Side-chain substitutions in a minibinder against a Halobacillus inner spore coat protein

This site on the inner spore coat protein of Halobacillus mixes methionine, proline and aromatic rings with amides and charged groups. A binder must cover the nonpolar surface without leaving its polar neighbours short of partners. The binder here is an 89-residue helical miniprotein. All structures and binding effects described are computed by a structure prediction model, not measured in a laboratory.

Target sequence: MRWHRYIYPSNAPYYTYPPPHYFPYPRYEVWPHRVYPPVNPSTFTSSALQMHQLMLKADHLIQKLANSKSFAKQVMDAAQKNENQKVKQLLKSTGLDAEMETDYNPDGLTIKLQSDVNNIDCCHLRIALKW

Starting binder sequence: DRKLRRLEREVEKLERALEENGEVDLDAFKKLRRDVRRNYRFIMERATPEQRKSFERIFRKVENFDSEKDDGEKILFKLKFLIRQILKQ

Computed backbone of the complex, before any changes:
């Protein structure tokens, strides 16, 4: 019997009988209940851990901006002079070693941070501050 | 570009005076207000859409400046920032 033998591995679903010869579309052969594979959260958890580390470093930057008017003024001065590398150097001087892009205009500064896990781009953080 | 550079230098002069004296030179600020008005169309022509939005906000603050309520240093900073961005493009 063709459908009883399934050419499948021993763990393949079993059908007890072939479809009736007068019903060309048996429901159980075409549309069995789906079994979704279990999810593997390892990458998601590793990305969250790396994001947590990125947020801690970003917090140190934010605290320095909030607590040092001199540092904030240096960043603002470099930005208005369009000294993009100096802006990045100042921001990174707080211990922030992530990849950084900055964008600024008269209304504020946007900092985009990116981090990797094993050379895979896992984590992005955008910080927008008004001046 | 000569108009914008002149305006930039005017803003810088006001900033230096504010730092030295601790208060905004109101006569110089009124002159700046007139010069910004005079250059309004010139600035809008050179500005990107985002820069136009920024300029309109800055312009309103310049027009309505009240030395007792408004932060003159911040207005001057933002105006200079915008002028320099336009000059760089």

Initially, binder helix 4 supplies most of the interface. Its Phe77 and Phe81 lie against target residues including Met76, Gln80, Pro106 and Trp131, while binder Arg57 and Lys78 form salt bridges with target Asp107. Each candidate derives from and is compared with the reference, the best design so far. Residues belong to the binder unless marked as the target's.

1. Substituting alanine 28 to glycine leaves predicted binding about the same, and the starting design remains the reference. Neither residue at this helix 2 position makes a lasting target contact.

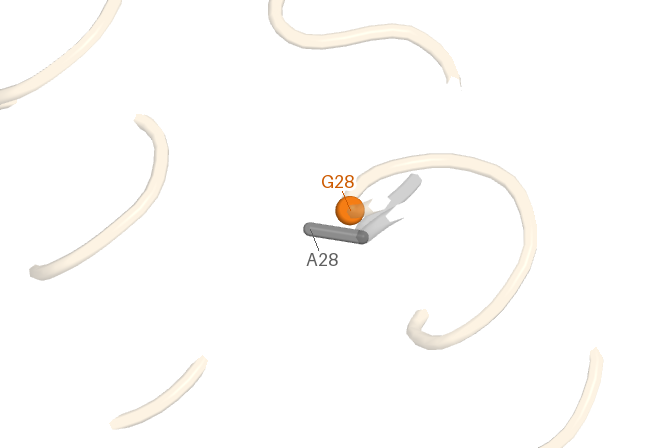
Alanine 28 to glycine, with the old side chain gray and the new orange; target residues, blue in close-ups, are too distant to appear. Here and below, any dashes link polar atoms that lie close in one sampled model; only those that persist from model to model count as bonds in the text.

2. Phenylalanine 81 to tryptophan is predicted to impair binding and is dropped. Phe81 sits among target Ala79, Gln80, Tyr104, Asn105, Pro106 and Trp131, whereas the candidate cannot be placed reliably. The larger indole probably fits this space poorly.

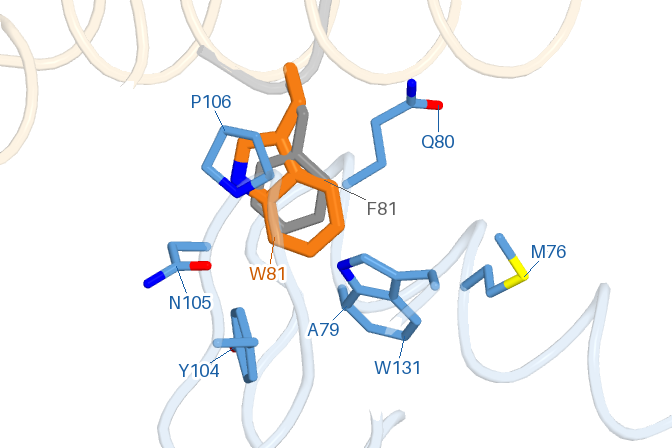
Phenylalanine 81 to tryptophan, with target residues including Ala79, Tyr104 and Pro106.

3. Lysine 80 to leucine is expected to enhance affinity greatly, and the candidate becomes the reference. This helix 4 position trades a hydrogen bond to target Gln80 for packing against it. Glu15 and the Phe77 backbone now hydrogen-bond to that glutamine, and Glu19 pairs with target Lys73. A compact nonpolar side chain may help the surrounding polar groups settle into place.

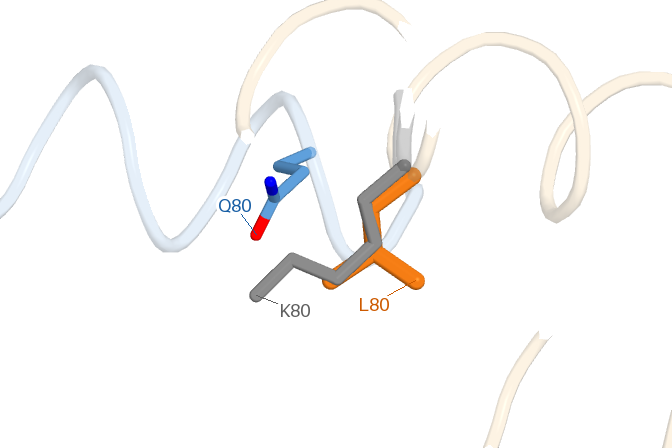
Lysine 80 to leucine, beside target Gln80.

4. Glutamate 15 to valine, glutamate 50 to lysine, lysine 78 to glutamate and leucine 82 to alanine are together computed to be highly unfavorable and are discarded. No dependable complex emerges. Valine cannot reproduce the Glu15 hydrogen bond to target Gln80, Glu78 could repel target Asp107, and alanine offers target Pro106 less surface, but these effects are not separated.

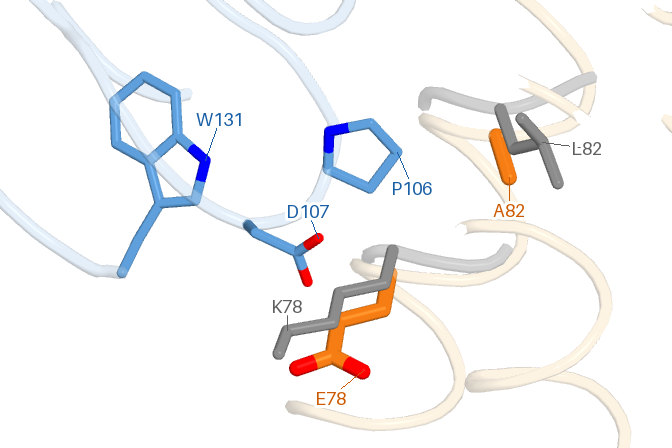
Lysine 78 to glutamate and leucine 82 to alanine, overlaid on the earlier design's pose near target Pro106, Asp107 and Trp131.

5. Combining glutamate 50 to glycine, phenylalanine 77 to leucine, leucine 80 to isoleucine and lysine 88 to histidine gives a much poorer predicted binder, so the reference stands. The candidate's placement is uncertain. Losing the ring that covers target Met76, Gln80 and Trp131 is one possible cause.

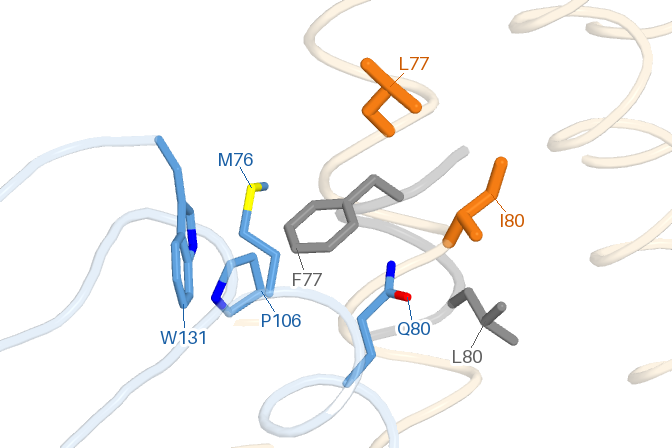
Phenylalanine 77 to leucine and leucine 80 to isoleucine, with target Met76, Gln80 and Trp131.

6. Isoleucine 58 to asparagine is expected to reduce affinity sharply and is not kept. Neither residue consistently touches the target, so contacts do not explain the result. A polar amide may disturb the packing of helix 3 within the binder.

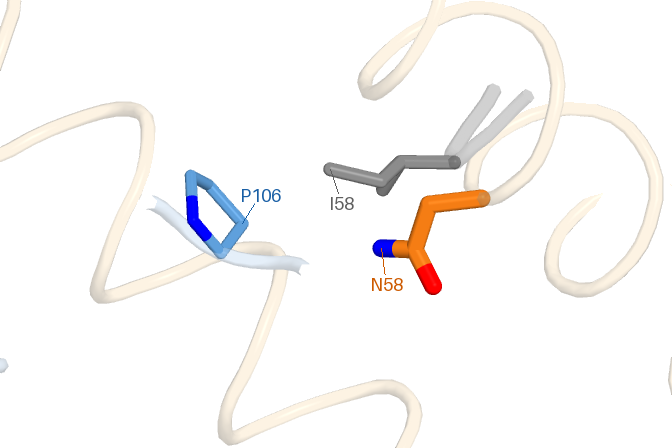
Isoleucine 58 to asparagine, with target Pro106.

7. With phenylalanine 29 to tryptophan, serine 54 to aspartate, leucine 80 to lysine and glutamine 85 to histidine, predicted binding is essentially unchanged, and the reference stays. His85 hydrogen-bonds to the backbone of target Ala79, and Ile58 and Arg84 gain packing. However, Asp54 brings a like charge near target Asp107 in place of a hydrogen bond, and Glu15, Glu19 and Leu82 lose their contacts. Gains and losses may cancel.

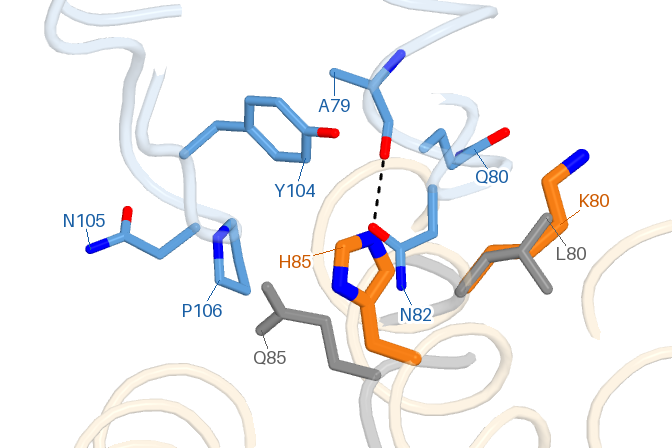
Glutamine 85 to histidine and leucine 80 to lysine, with target Ala79, Gln80, Asn82 and Tyr104.

8. Leucine 80 to tryptophan is predicted to impair binding severely, and leucine is retained. Its packing against target Gln80 gives way to an ill-defined complex, suggesting that the indole is too bulky here.

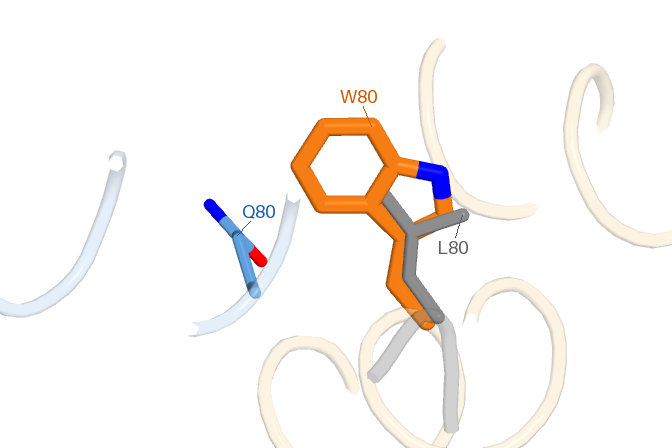
Leucine 80 to tryptophan, beside target Gln80.

9. Glutamate 15 to tyrosine, arginine 57 to histidine, lysine 78 to glycine and phenylalanine 81 to threonine yield a far poorer predicted binder, which is set aside. It has no reliable binding mode. The Phe81 ring and the cationic partners of target Asp107 disappear together, along with the glutamate that bonds to target Gln80, so no single loss can be blamed.

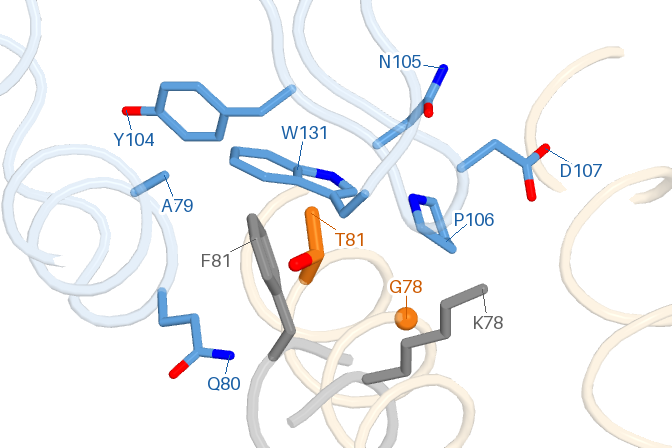
Phenylalanine 81 to threonine and lysine 78 to glycine, with target residues including Tyr104, Pro106 and Asp107.

10. Phenylalanine 59 to leucine is computed to be roughly neutral and is not adopted. This helix 3 position stays hydrophobic and has no persistent target contact before or after.

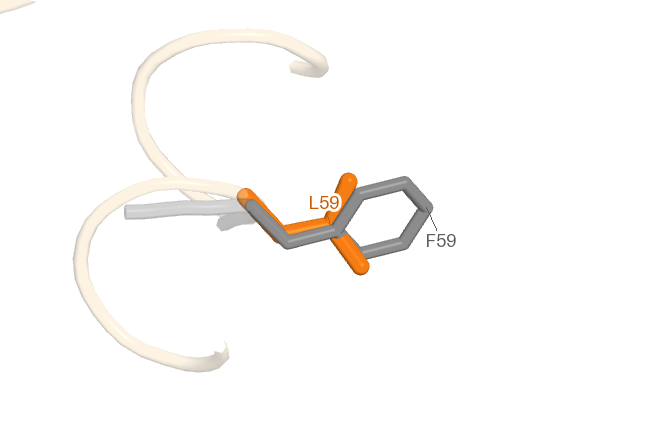
Phenylalanine 59 to leucine, with no target residue near enough to draw.

11. Glutamate 45 to aspartate, serine 67 to proline, leucine 80 to lysine and leucine 82 to isoleucine are expected to reduce affinity greatly and are rejected. Lys80 and Ile82 still meet target Gln80 and Pro106, respectively, but Glu15 and the Phe77 backbone lose their hydrogen bonds to the glutamine. Restoring lysine may contribute, although candidate 7 tolerates it; a proline in the loop could also strain the binder.

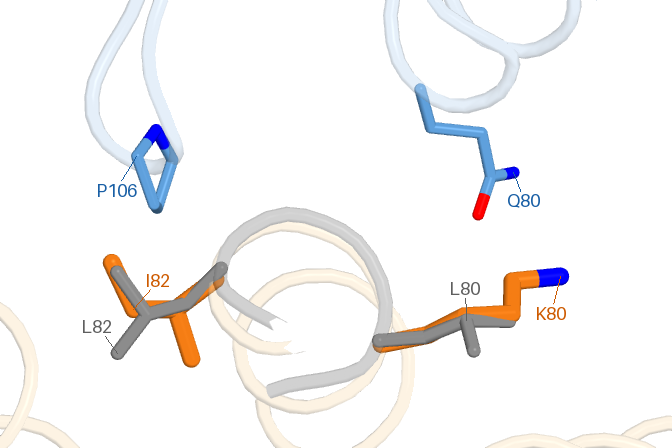
Leucine 80 to lysine and leucine 82 to isoleucine, with target Gln80 and Pro106.

12. Lysine 78 to tryptophan is computed to be strongly unfavorable, so lysine stays. From helix 4, it lies along target Pro106 and ends in a salt bridge with target Asp107. Tryptophan removes that charge and adds bulk, either of which could explain why the candidate has no clear placement.

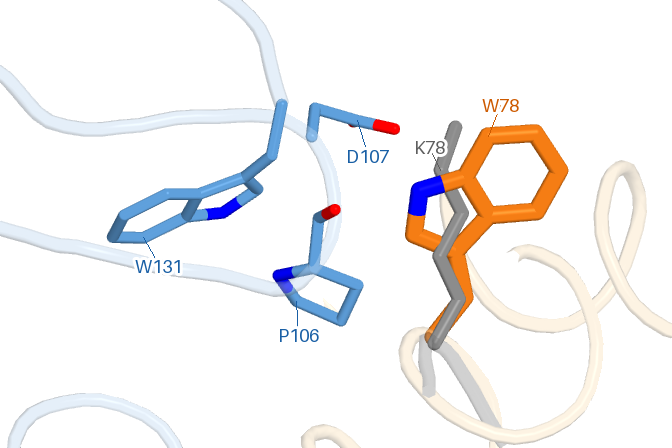
Lysine 78 to tryptophan, with target Pro106, Asp107 and Trp131.

13. Glutamate 19 to isoleucine produces a poorer predicted binder and is dropped. The salt bridge from helix 1 to target Lys73 vanishes with no stable contact to replace it, which suggests that the charge pair is useful.

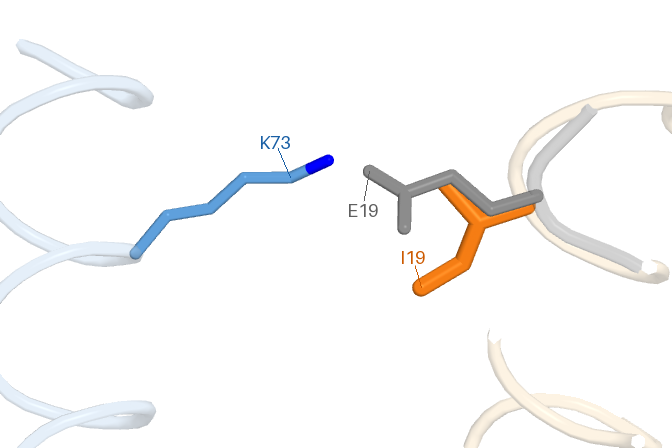
Glutamate 19 to isoleucine, with target Lys73.

14. Glutamine 85 to histidine is predicted to improve binding and joins Leu80 in the reference. On helix 4, glutamine hydrogen-bonds to the backbone of target Tyr104 and touches target Asn105. Histidine instead bonds to the backbone of target Ala79 and rests against target Asn82 and Tyr104. Ser54 and Ile58 also gain packing with target Pro106, and Lys88 bonds to the backbone of target Lys81. The imidazole probably suits this spot by combining a flat face with polar nitrogens.

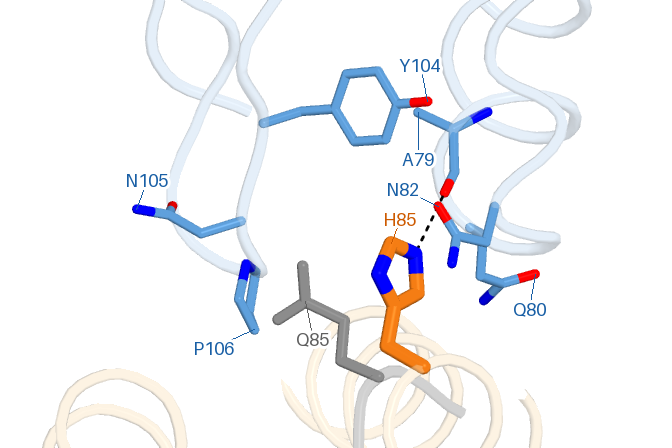
Glutamine 85 to histidine, with target Ala79, Asn82 and Tyr104.

15. Leucine 80 to tyrosine is expected to reduce affinity substantially, leaving the reference unchanged. Tyrosine still contacts target Gln80, but Arg84 moves its hydrogen bond from that residue to the backbone of target Lys81, where Lys88 loses its own. As with tryptophan, a large ring may crowd its neighbours.

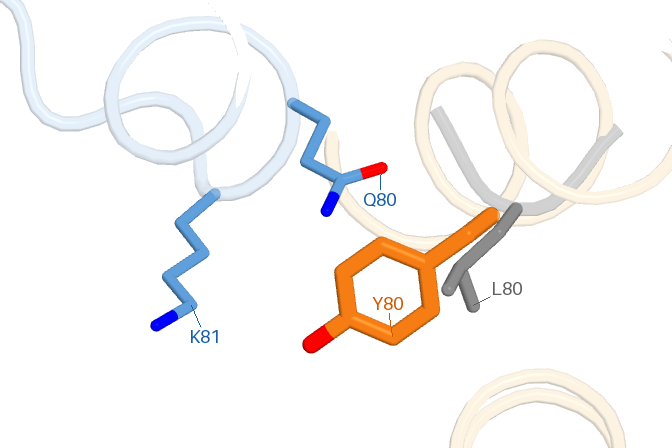
Leucine 80 to tyrosine, with target Gln80 and Lys81.

16. Valine 36 to leucine has no appreciable effect on predicted affinity and is not carried forward. Both aliphatic residues sit in helix 2 without regularly reaching the target.

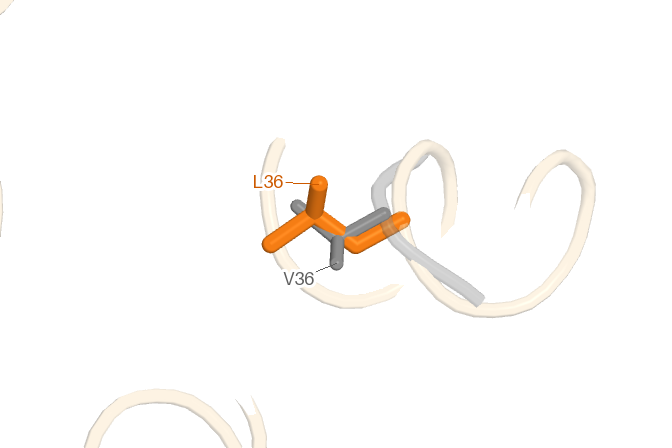
Valine 36 to leucine, with no target residue near enough to draw.

17. Phenylalanine 81 to leucine is predicted to impair binding greatly, and phenylalanine remains. Leucine keeps some packing but no longer reaches target Ala79 or Tyr104. The Lys78 salt bridge and the hydrogen bonds from Arg84 to target Gln80 and His85 to target Ala79 also disappear. Taken with candidate 2, this suggests a space matched to a phenyl ring.

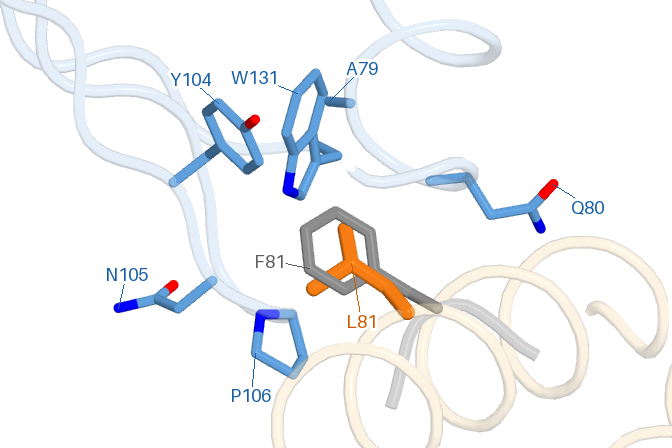
Phenylalanine 81 to leucine, with target residues including Ala79, Tyr104 and Pro106.

18. Lysine 74 to leucine, phenylalanine 77 to tyrosine, leucine 82 to valine and lysine 88 to alanine are jointly computed to be favorable, and all enter the reference. Along helix 4, Leu74 lies against target Trp131 instead of hydrogen-bonding to its backbone. Tyr77 preserves the ring contacts and adds a hydrogen bond to the backbone of target Met76, while Val82 meets target Pro106 more fully. These gains apparently outweigh losing the Lys88 hydrogen bond and the contact of Phe81 with target Trp131, though no substitution can be credited alone.

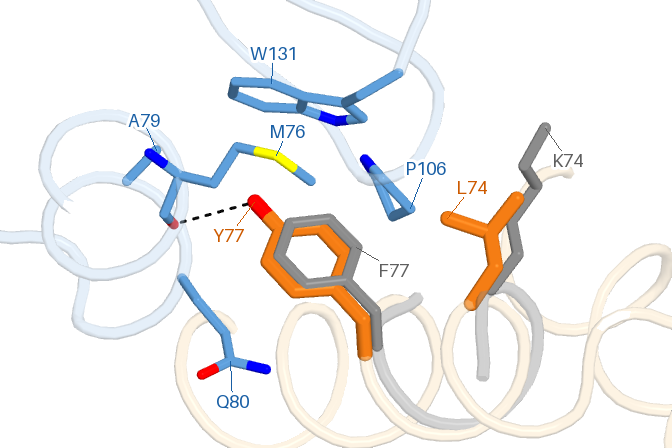
Phenylalanine 77 to tyrosine and lysine 74 to leucine, with target Met76, Gln80 and Trp131.

19. Glutamate 50 to arginine, leucine 80 to methionine, arginine 84 to tryptophan and alanine 88 to aspartate make a much poorer predicted binder and are discarded. Met80 only grazes target Gln80, and Trp84 keeps contact with target Lys81 but lacks arginine's hydrogen bond to the glutamine. Glu15, Glu19 and Ser54 lose contacts too. A looser arrangement around target Gln80 may be responsible.

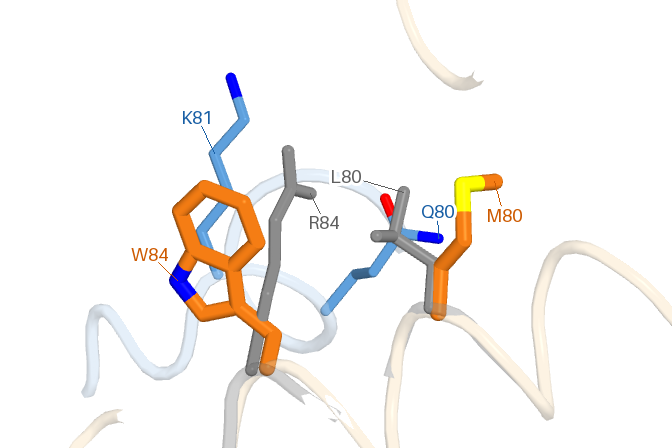
Arginine 84 to tryptophan and leucine 80 to methionine, with target Gln80 and Lys81.

Candidate 18 is the best design overall and a far better predicted binder than the start. It carries Leu74, Tyr77, Leu80, Val82, His85 and Ala88.

Final binder sequence: DRKLRRLEREVEKLERALEENGEVDLDAFKKLRRDVRRNYRFIMERATPEQRKSFERIFRKVENFDSEKDDGELILYKLLFVIRHILAQ

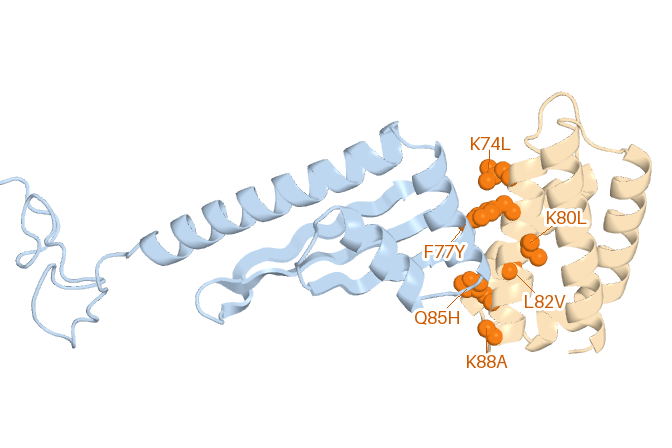
The final complex, with the target pale blue, the binder pale orange and side chains that differ from the start as orange spheres.

The predictions favor an interface built on helix 4, with phenylalanine at 81 reaching target Ala79, Tyr104 and Pro106, and leucine at 80 against target Gln80. Glu15, Arg84 and the backbone at 77 supply that glutamine's hydrogen bonds, while histidine at 85 provides both packing and a bond to the target backbone. The favored charges are positive at 78 and probably 57, facing target Asp107, and negative at 19, facing target Lys73. Leu74, Tyr77, Val82 and Ala88 are supported only as a group. The predictions disfavor large aromatics at 80, tryptophan or leucine at 81, hydrophobic replacements for the salt bridges at 19 and 78, and a polar amide in place of Ile58.